Substitutions in a nanobody against a GNAT acetyltransferase

The target is a GNAT family acetyltransferase from Corynebacterium.

Target sequence: MLETLWPPSTLQIRAGGLRIVAITDEHLPHVCTITFADIYGDTIPDHAFTWLFTSTPVAAAQFRWSNRANMSSKKWSLDLAAFNEHTGEFIGAIDLRATNFATTRCISTGSWVLHKHQGRGYGTTIRRAICEYGLVTLGATVMQTVWIAGNHASAAVSAKVGYRVVESVTAPAGPNGTPLPAVLAELRRDDYTPNPDVVITGHTPSLHEFLTGERPGPAPSE

Starting nanobody sequence: EVQLVESGGRLVRTGGSLRLSCAASGLIFSNSDSSWFRQAPGKEREVVADISDGGGSTWHADFVKGRFTISRDNAKNTVYLQMNSLKPEDTAVYYCARRWSTMVISAIHWGQGTQVTVSS

Modelled complex:
């Protein structure tokens, strides 16, 4: 039933002992009750995500429902959650976003990993997995991401995945939303080697059409 | 290397019209809302209008509502601000901005600005 109403519900991306799935209501407690300590522990870095200091659980849930409710092939935000495949433990969250994907072939991403799970390569595993989904399965020509210049962990993950910095921007950071230097980076399909260790299931013809606007199977008979 | 290039600013008389354009080159944004801001001498930069990256949702500040209309042409990667019934109070540098976001970060890229001067 849900599969016919919201095709992302069947998607599973598995890599490196992680299972990454689309966020539905059963996942909301994991993603909507996060505090800054859950991401950063006892120390607030200058580059801390500003929303961690202003968002409430209700507002976070409404954000997730809004993203799900407003998806179309013209514009979508696909919110995903990562779990340890063996223990079922929640690891972190990811989004993929696109506008006019049929034309732009461009997907942006953000992600975070719970503090207690950091330092174990999960950030890199997640990014490699969603880059495989975006570049190979969805047919994106470029994946984009942004990090605050002082966020050395994000810079390191991005370098390992193969992102290149292409632009300087600014973004608010920390509890006060202070504008800080940030970088926009890209990973292009032409520079990407497909990763057979990423296993994708539940990417149905309906899901493909839902995200790309392209009918699966034979070309139109015109 | 992204460049946001505004054009169309010039001197016009009160009651006149202008159309500002903002073309983006060098980078295709995966998702971006676009805005026009303005800054008059001695004042803080203020938002004039917003348009969603799909073009289906717009917002205009009360001080321009009914006179200014934001629009976009995604095929040309260009955002427009149609300004009608111009007043001397509309004199300012107008800036195009592209706002890019994910669940974790919201970034903004500014154009260089174009001067609009409305004479009495």

Every structure and binding outcome here is computed, and none is measured.

Step 1. Should I expect the binder substitution D53G to leave predicted binding intact, or change it?

Prediction: Change it, for the worse. Neither version settles into a reliable pose, so contacts cannot explain the cost of removing this CDR2 carboxylate. The starting design remains the reference, meaning the best design so far, on which each step builds.

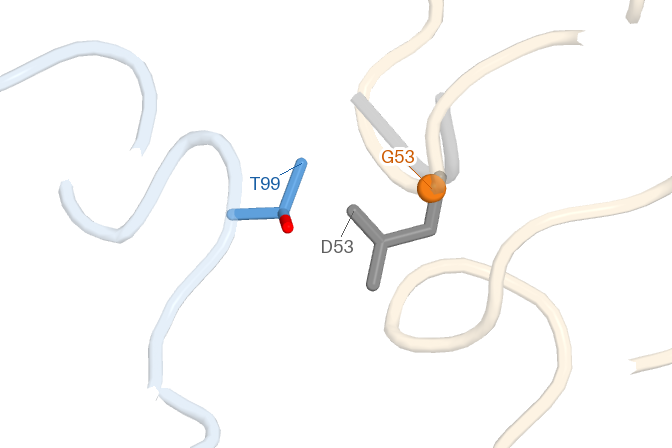
D53G near target T99, with the old binder laid onto the new pose, the old side chain gray, the new one orange and target residues blue. The close-ups each come from a single predicted structure, whose polar contacts are dashed; only those that persist from model to model count as bonds in the text.

Step 2. Tighter or looser modelled binding after G56D?

Prediction: Neither, really. Replacing a flexible CDR2 glycine with aspartate leaves the binder's placement just as uncertain, and the substitution is not kept.

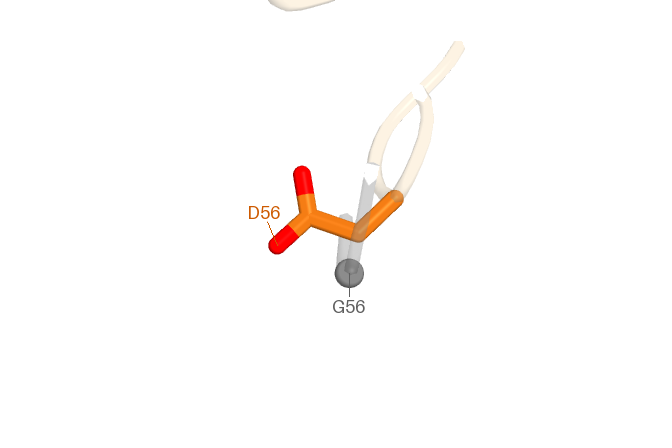
G56D, with no target residue close enough to be drawn.

Step 3. Does S101K strengthen predicted binding?

Prediction: No, binding gets weaker. A long, positive side chain replaces a small hydroxyl group in CDR3, but there is no dependable structure to show why that hurts. The reference stands.

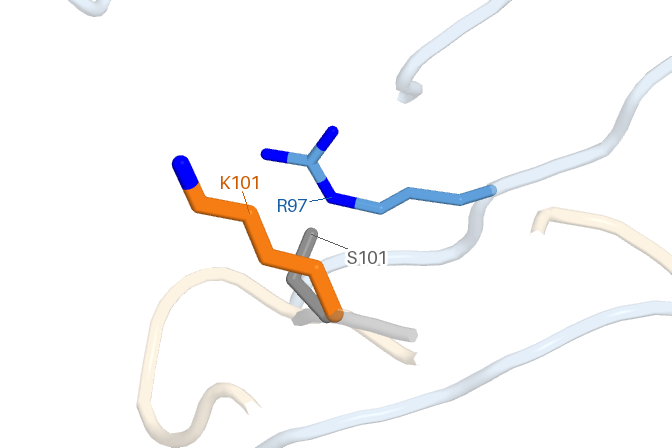
S101K with target R97.

Step 4. If I28L/S101D/T102L were the only difference from the reference, would computed binding remain the same?

Prediction: No, it would decrease. CDR1 gets a reshaped hydrophobic side chain, while CDR3 trades two hydroxyls for an acid and a leucine. The pose stays unresolved, no single substitution can be blamed, and all are dropped.

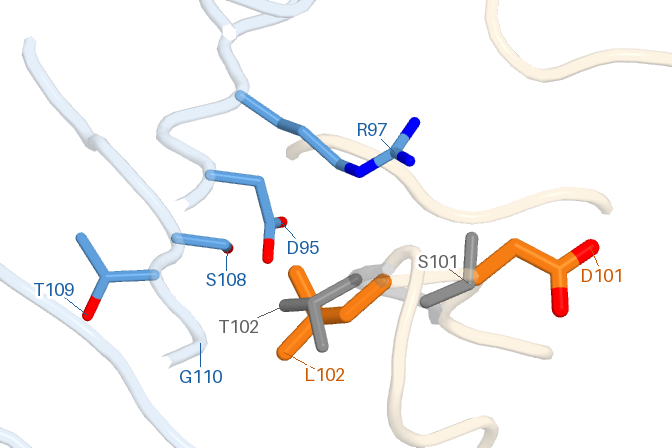
T102L and S101D with target D95, R97 and S108 to G110.

Step 5. Does S52D improve predicted binding?

Prediction: No, it is roughly neutral. The reference has no trustworthy pose, and in the variant the new CDR2 aspartate only grazes target K75. The charges are complementary, but the contact seems too slight to help. The reference is unchanged.

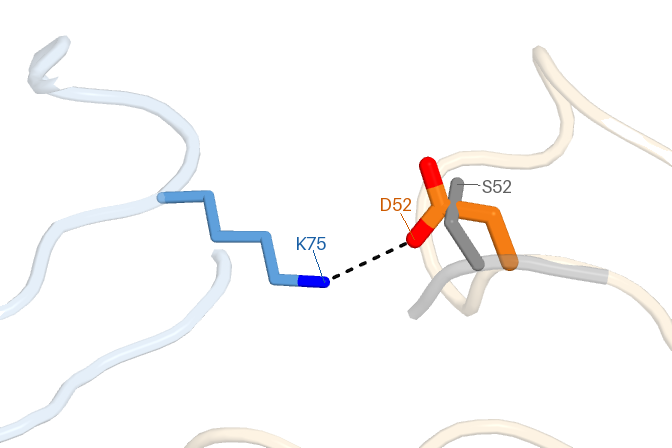
S52D with target K75.

Step 6. Is the S30G/M103I/I108L variant modelled as a weaker or stronger partner?

Prediction: Weaker, it appears. CDR1 loses a hydroxyl and two hydrophobic CDR3 residues change shape. With neither design placed reliably, the cause is unknown, and the set is discarded.

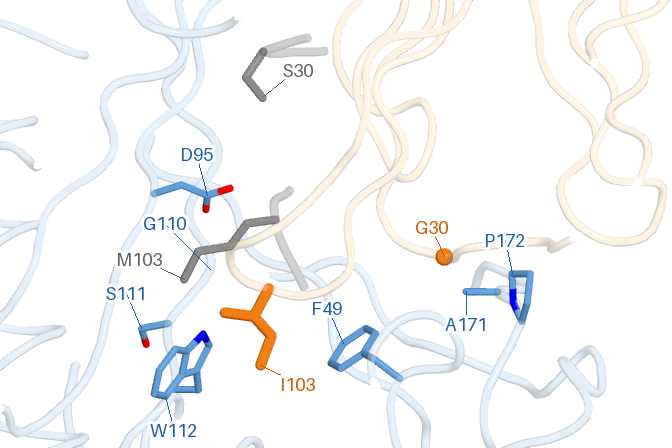
M103I and S30G with target F49, D95, G110 to W112, A171 and P172.

Step 7. Should I expect S52D/G54T/S106I to leave predicted binding intact, or change it?

Prediction: Change it, for the better. This variant becomes the reference. A pose now emerges, yet the new residues do little directly. In CDR2, D52 has no consistent partner and T54 brushes target K75 and T99. In CDR3, I106 skims target T170, A171 and P172. These contacts hardly explain the gain. S52D alone is neutral, so one or both of the others presumably contribute, perhaps through loop shape.

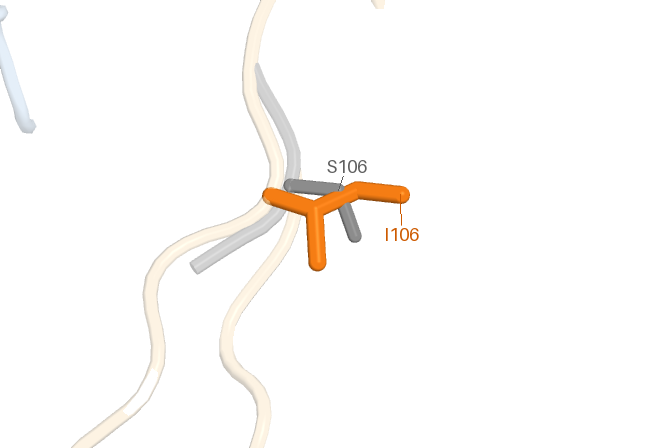
S106I, with no target residue close enough to be drawn.

Step 8. Tighter or looser computed binding after T102D?

Prediction: Much looser. In the reference, this CDR3 threonine rests against target S108, T109 and G110, whereas aspartate leaves no reliable pose. A likely reason is the cost of stripping water from a carboxylate against an uncharged stretch of strand. T102 stays.

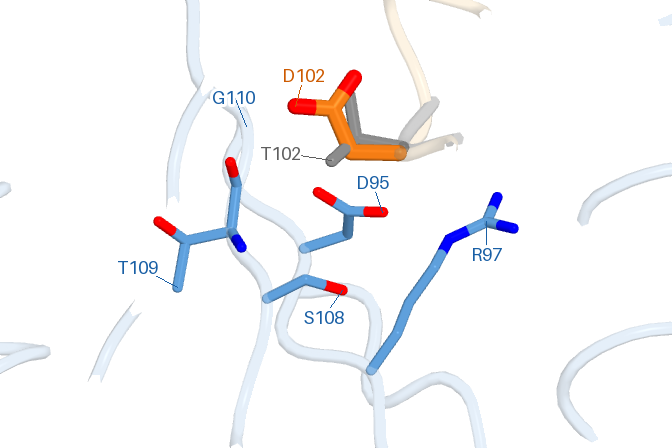
T102D with target D95, R97 and S108 to G110.

Step 9. Does S30G strengthen modelled binding?

Prediction: No, binding stays about the same. Serine and glycine at this CDR1 position both make only glancing contact with target T99 and T104, suggesting that the hydroxyl adds little. Elsewhere, binder H109 gains contact with target V169, while binder W100 and T102 lose target Q144 and S108, respectively. S30 is retained.

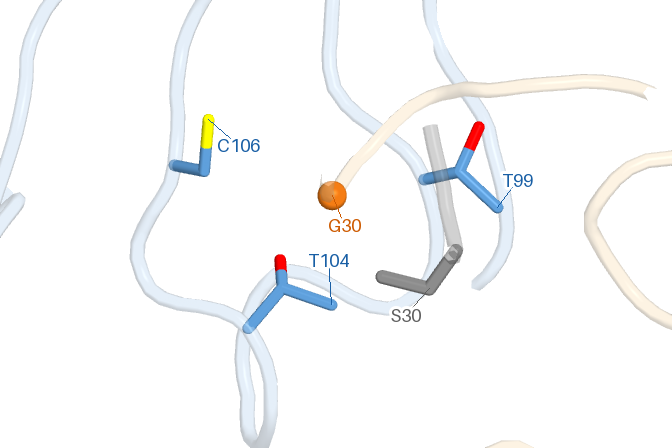
S30G with target T99, T104 and C106.

Step 10. If D53G were the only difference from the present reference, would predicted binding remain the same?

Prediction: No, it would increase greatly, and this variant becomes the reference. Binder D53 has a salt bridge to target K75 and both hydrogen bonds and packs with target T99. Glycine only brushes those residues and target N100. Meanwhile N31 in CDR1 exchanges a hydrogen bond to the target's T99 backbone for one to N100, and settles against N100 and T104. Binder I105 loses contact with target W147.

Glycine may give the neighbouring loops room to seat better, outweighing the lost salt bridge. The same substitution hurts in step 1, so its benefit apparently depends on the substitutions from step 7.

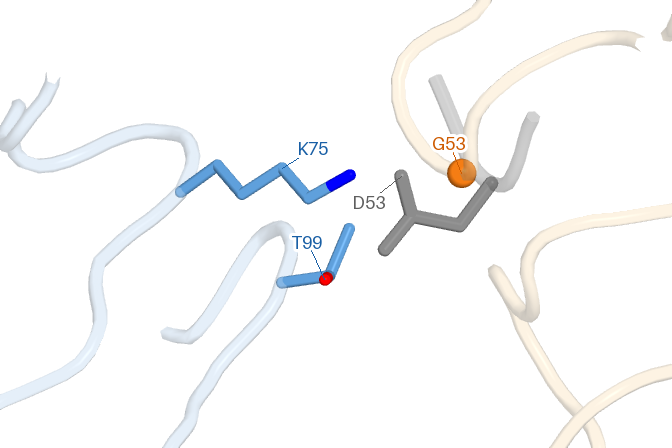
D53G with target K75 and T99.

Step 11. Does F29I/N31Y/D33Q improve predicted binding?

Prediction: No, it makes binding far worse. Each CDR1 substitution gives something up. I29 loses the phenylalanine's packing against target L184, Y31 keeps target T104 but loses the hydrogen bond and packing with N100, and neutral Q33 loses the salt bridge to target K75.

Backbone hydrogen bonds from binder V2 and I28 to target E167 and Q144 also disappear. New contacts, including a salt bridge from binder R98 to target E167, evidently do not compensate. The individual costs cannot be separated, and the reference stands.

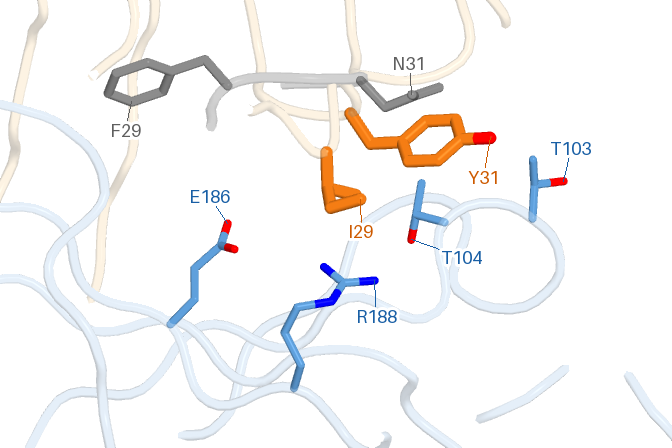
N31Y and F29I with target T103, T104, E186 and R188, the old binder laid onto the new pose.

Step 12. Is the M103D variant expected to be a weaker or stronger partner?

Prediction: Weaker, it appears. This CDR3 methionine nestles among target F63, A93, I94, D95, S111 and W112. Aspartate gains salt bridges to target R64 and R97 and hydrogen bonds to N67 and S77, but lies near the target's acidic D79 and D95. It also loses much of the packing and a backbone hydrogen bond to target W51. Repulsion and poorer filling probably outweigh the new polar contacts. M103 stays.

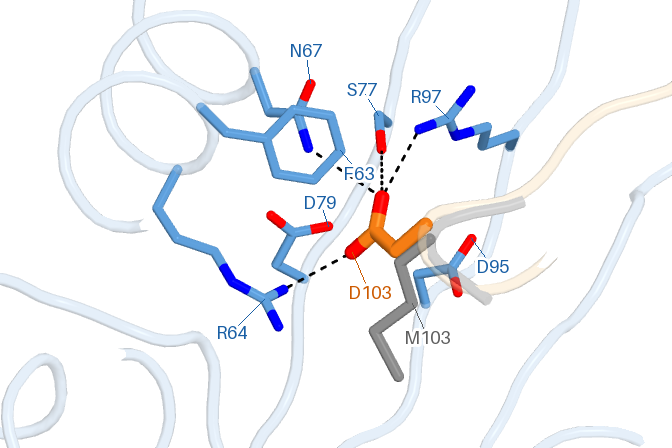
M103D with target F63, R64, N67, S77, D79, D95 and R97.

Step 13. Should I expect I28P/S30D/V104L to leave computed binding intact, or change it?

Prediction: Change it, much for the worse. In the reference, I28 in CDR1 lies against target V166 and L184, and V104 in CDR3 against target F49. Their backbones hydrogen bond to target Q144 and W51, respectively. The variant has no dependable pose and is discarded. Proline restricts the backbone and lacks an amide hydrogen, but the new acid or the larger leucine could also be responsible.

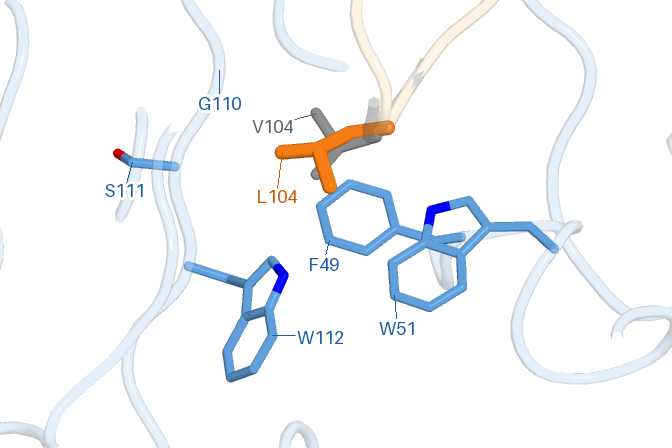
V104L with target F49, W51 and G110 to W112.

Step 14. Tighter or looser predicted binding after W100I?

Prediction: Tighter, and the variant becomes the reference. The CDR3 tryptophan contacts target S108, Q144, T145, V146 and L184, with a hydrogen bond to Q144. Isoleucine keeps only L184, and its neighbours lose some contacts, including a hydrogen bond from binder S101 to target R97. However, binder I105 gains packing against target F49 and W147. The smaller residue may let the loop fit this aromatic surface better.

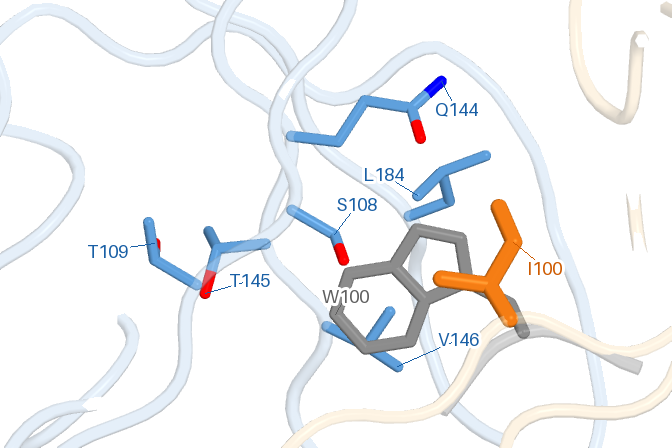
W100I with target S108, T109, Q144 to V146 and L184.

Step 15. Does D52Y strengthen modelled binding?

Prediction: No, binding gets much weaker. In the present reference, D52 in CDR2 forms a salt bridge with target K75. Tyrosine removes the charge and adds bulk, and the pose becomes uncertain. Since serine and aspartate perform alike in step 5, crowding by the ring may matter as well as charge. D52 stays.

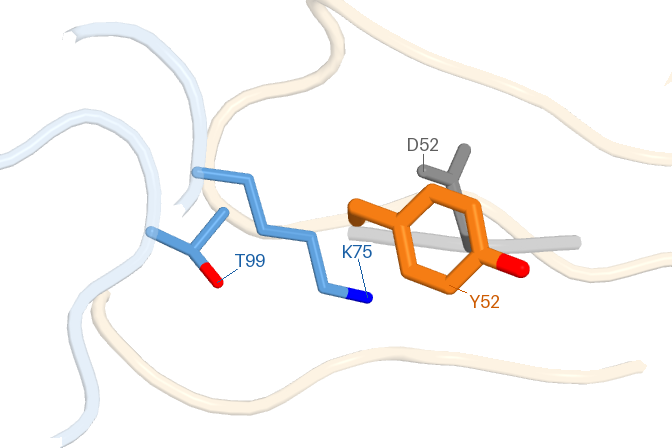
D52Y with target K75 and T99.

Step 16. If T102K were the only difference from the reference, would predicted binding remain the same?

Prediction: No, it would decrease sharply. Threonine fits against target T109 and G110, while lysine leaves no convincing pose and is rejected. Aspartate also fares badly here, and leucine belongs to a losing set, which suggests that this CDR3 site suits a compact, uncharged residue.

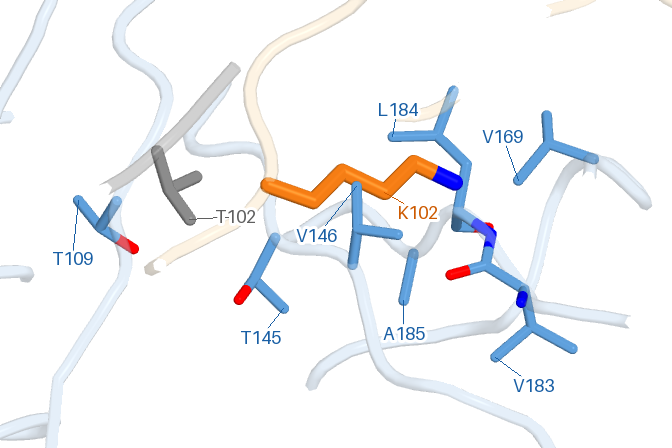
T102K laid onto the earlier design's pose, with target residues including T109, T145, V146 and L184.

The best design overall carries S52D/D53G/G54T/W100I/S106I. It has a confidently modelled interface and is predicted to bind far better than the start.

Final nanobody sequence: EVQLVESGGRLVRTGGSLRLSCAASGLIFSNSDSSWFRQAPGKEREVVADIDGTGGSTWHADFVKGRFTISRDNAKNTVYLQMNSLKPEDTAVYYCARRISTMVIIAIHWGQGTQVTVSS

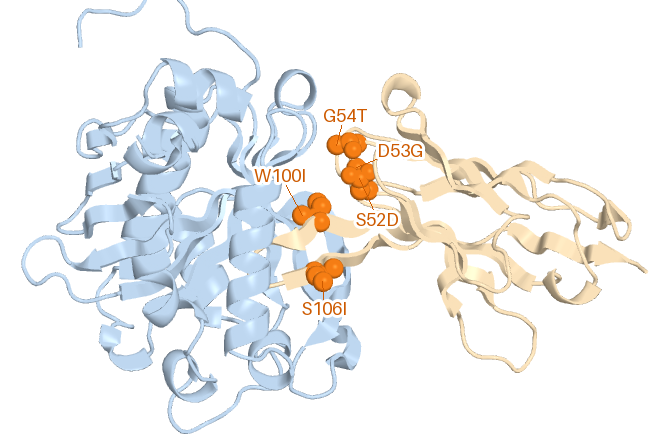
The whole final complex, with the target pale blue, the binder pale orange and side chains that differ from the start as orange spheres.

Against this target, the predictions favor a largely hydrophobic CDR3. Binder I100 meets target L184, compact T102 lies against target T109 and G110, and M103 covers target A93 to D95. Binder V104 and I105 together engage target F49, W112 and V146 to I148. The loop's backbone adds hydrogen bonds through M103, V104 and I108 to target W51, D95 and T170.

Around that loop, they favor hydrophobic binder residues at 28 and 29 against target V166 and L184, and an asparagine at 31 bonding to target N100, although these positions are varied only in groups. Binder aspartates at 33 and 52 pair with target K75, and glycine is preferred at 53 once D52, T54 and I106 are present.

The predictions disfavor either charge at binder position 102, an acid at 103 and a bulky ring at 52, and they prefer isoleucine to tryptophan at 100. As positions 53 and 100 suggest, a side chain's own contacts can be worth giving up when the residues around it then fit better.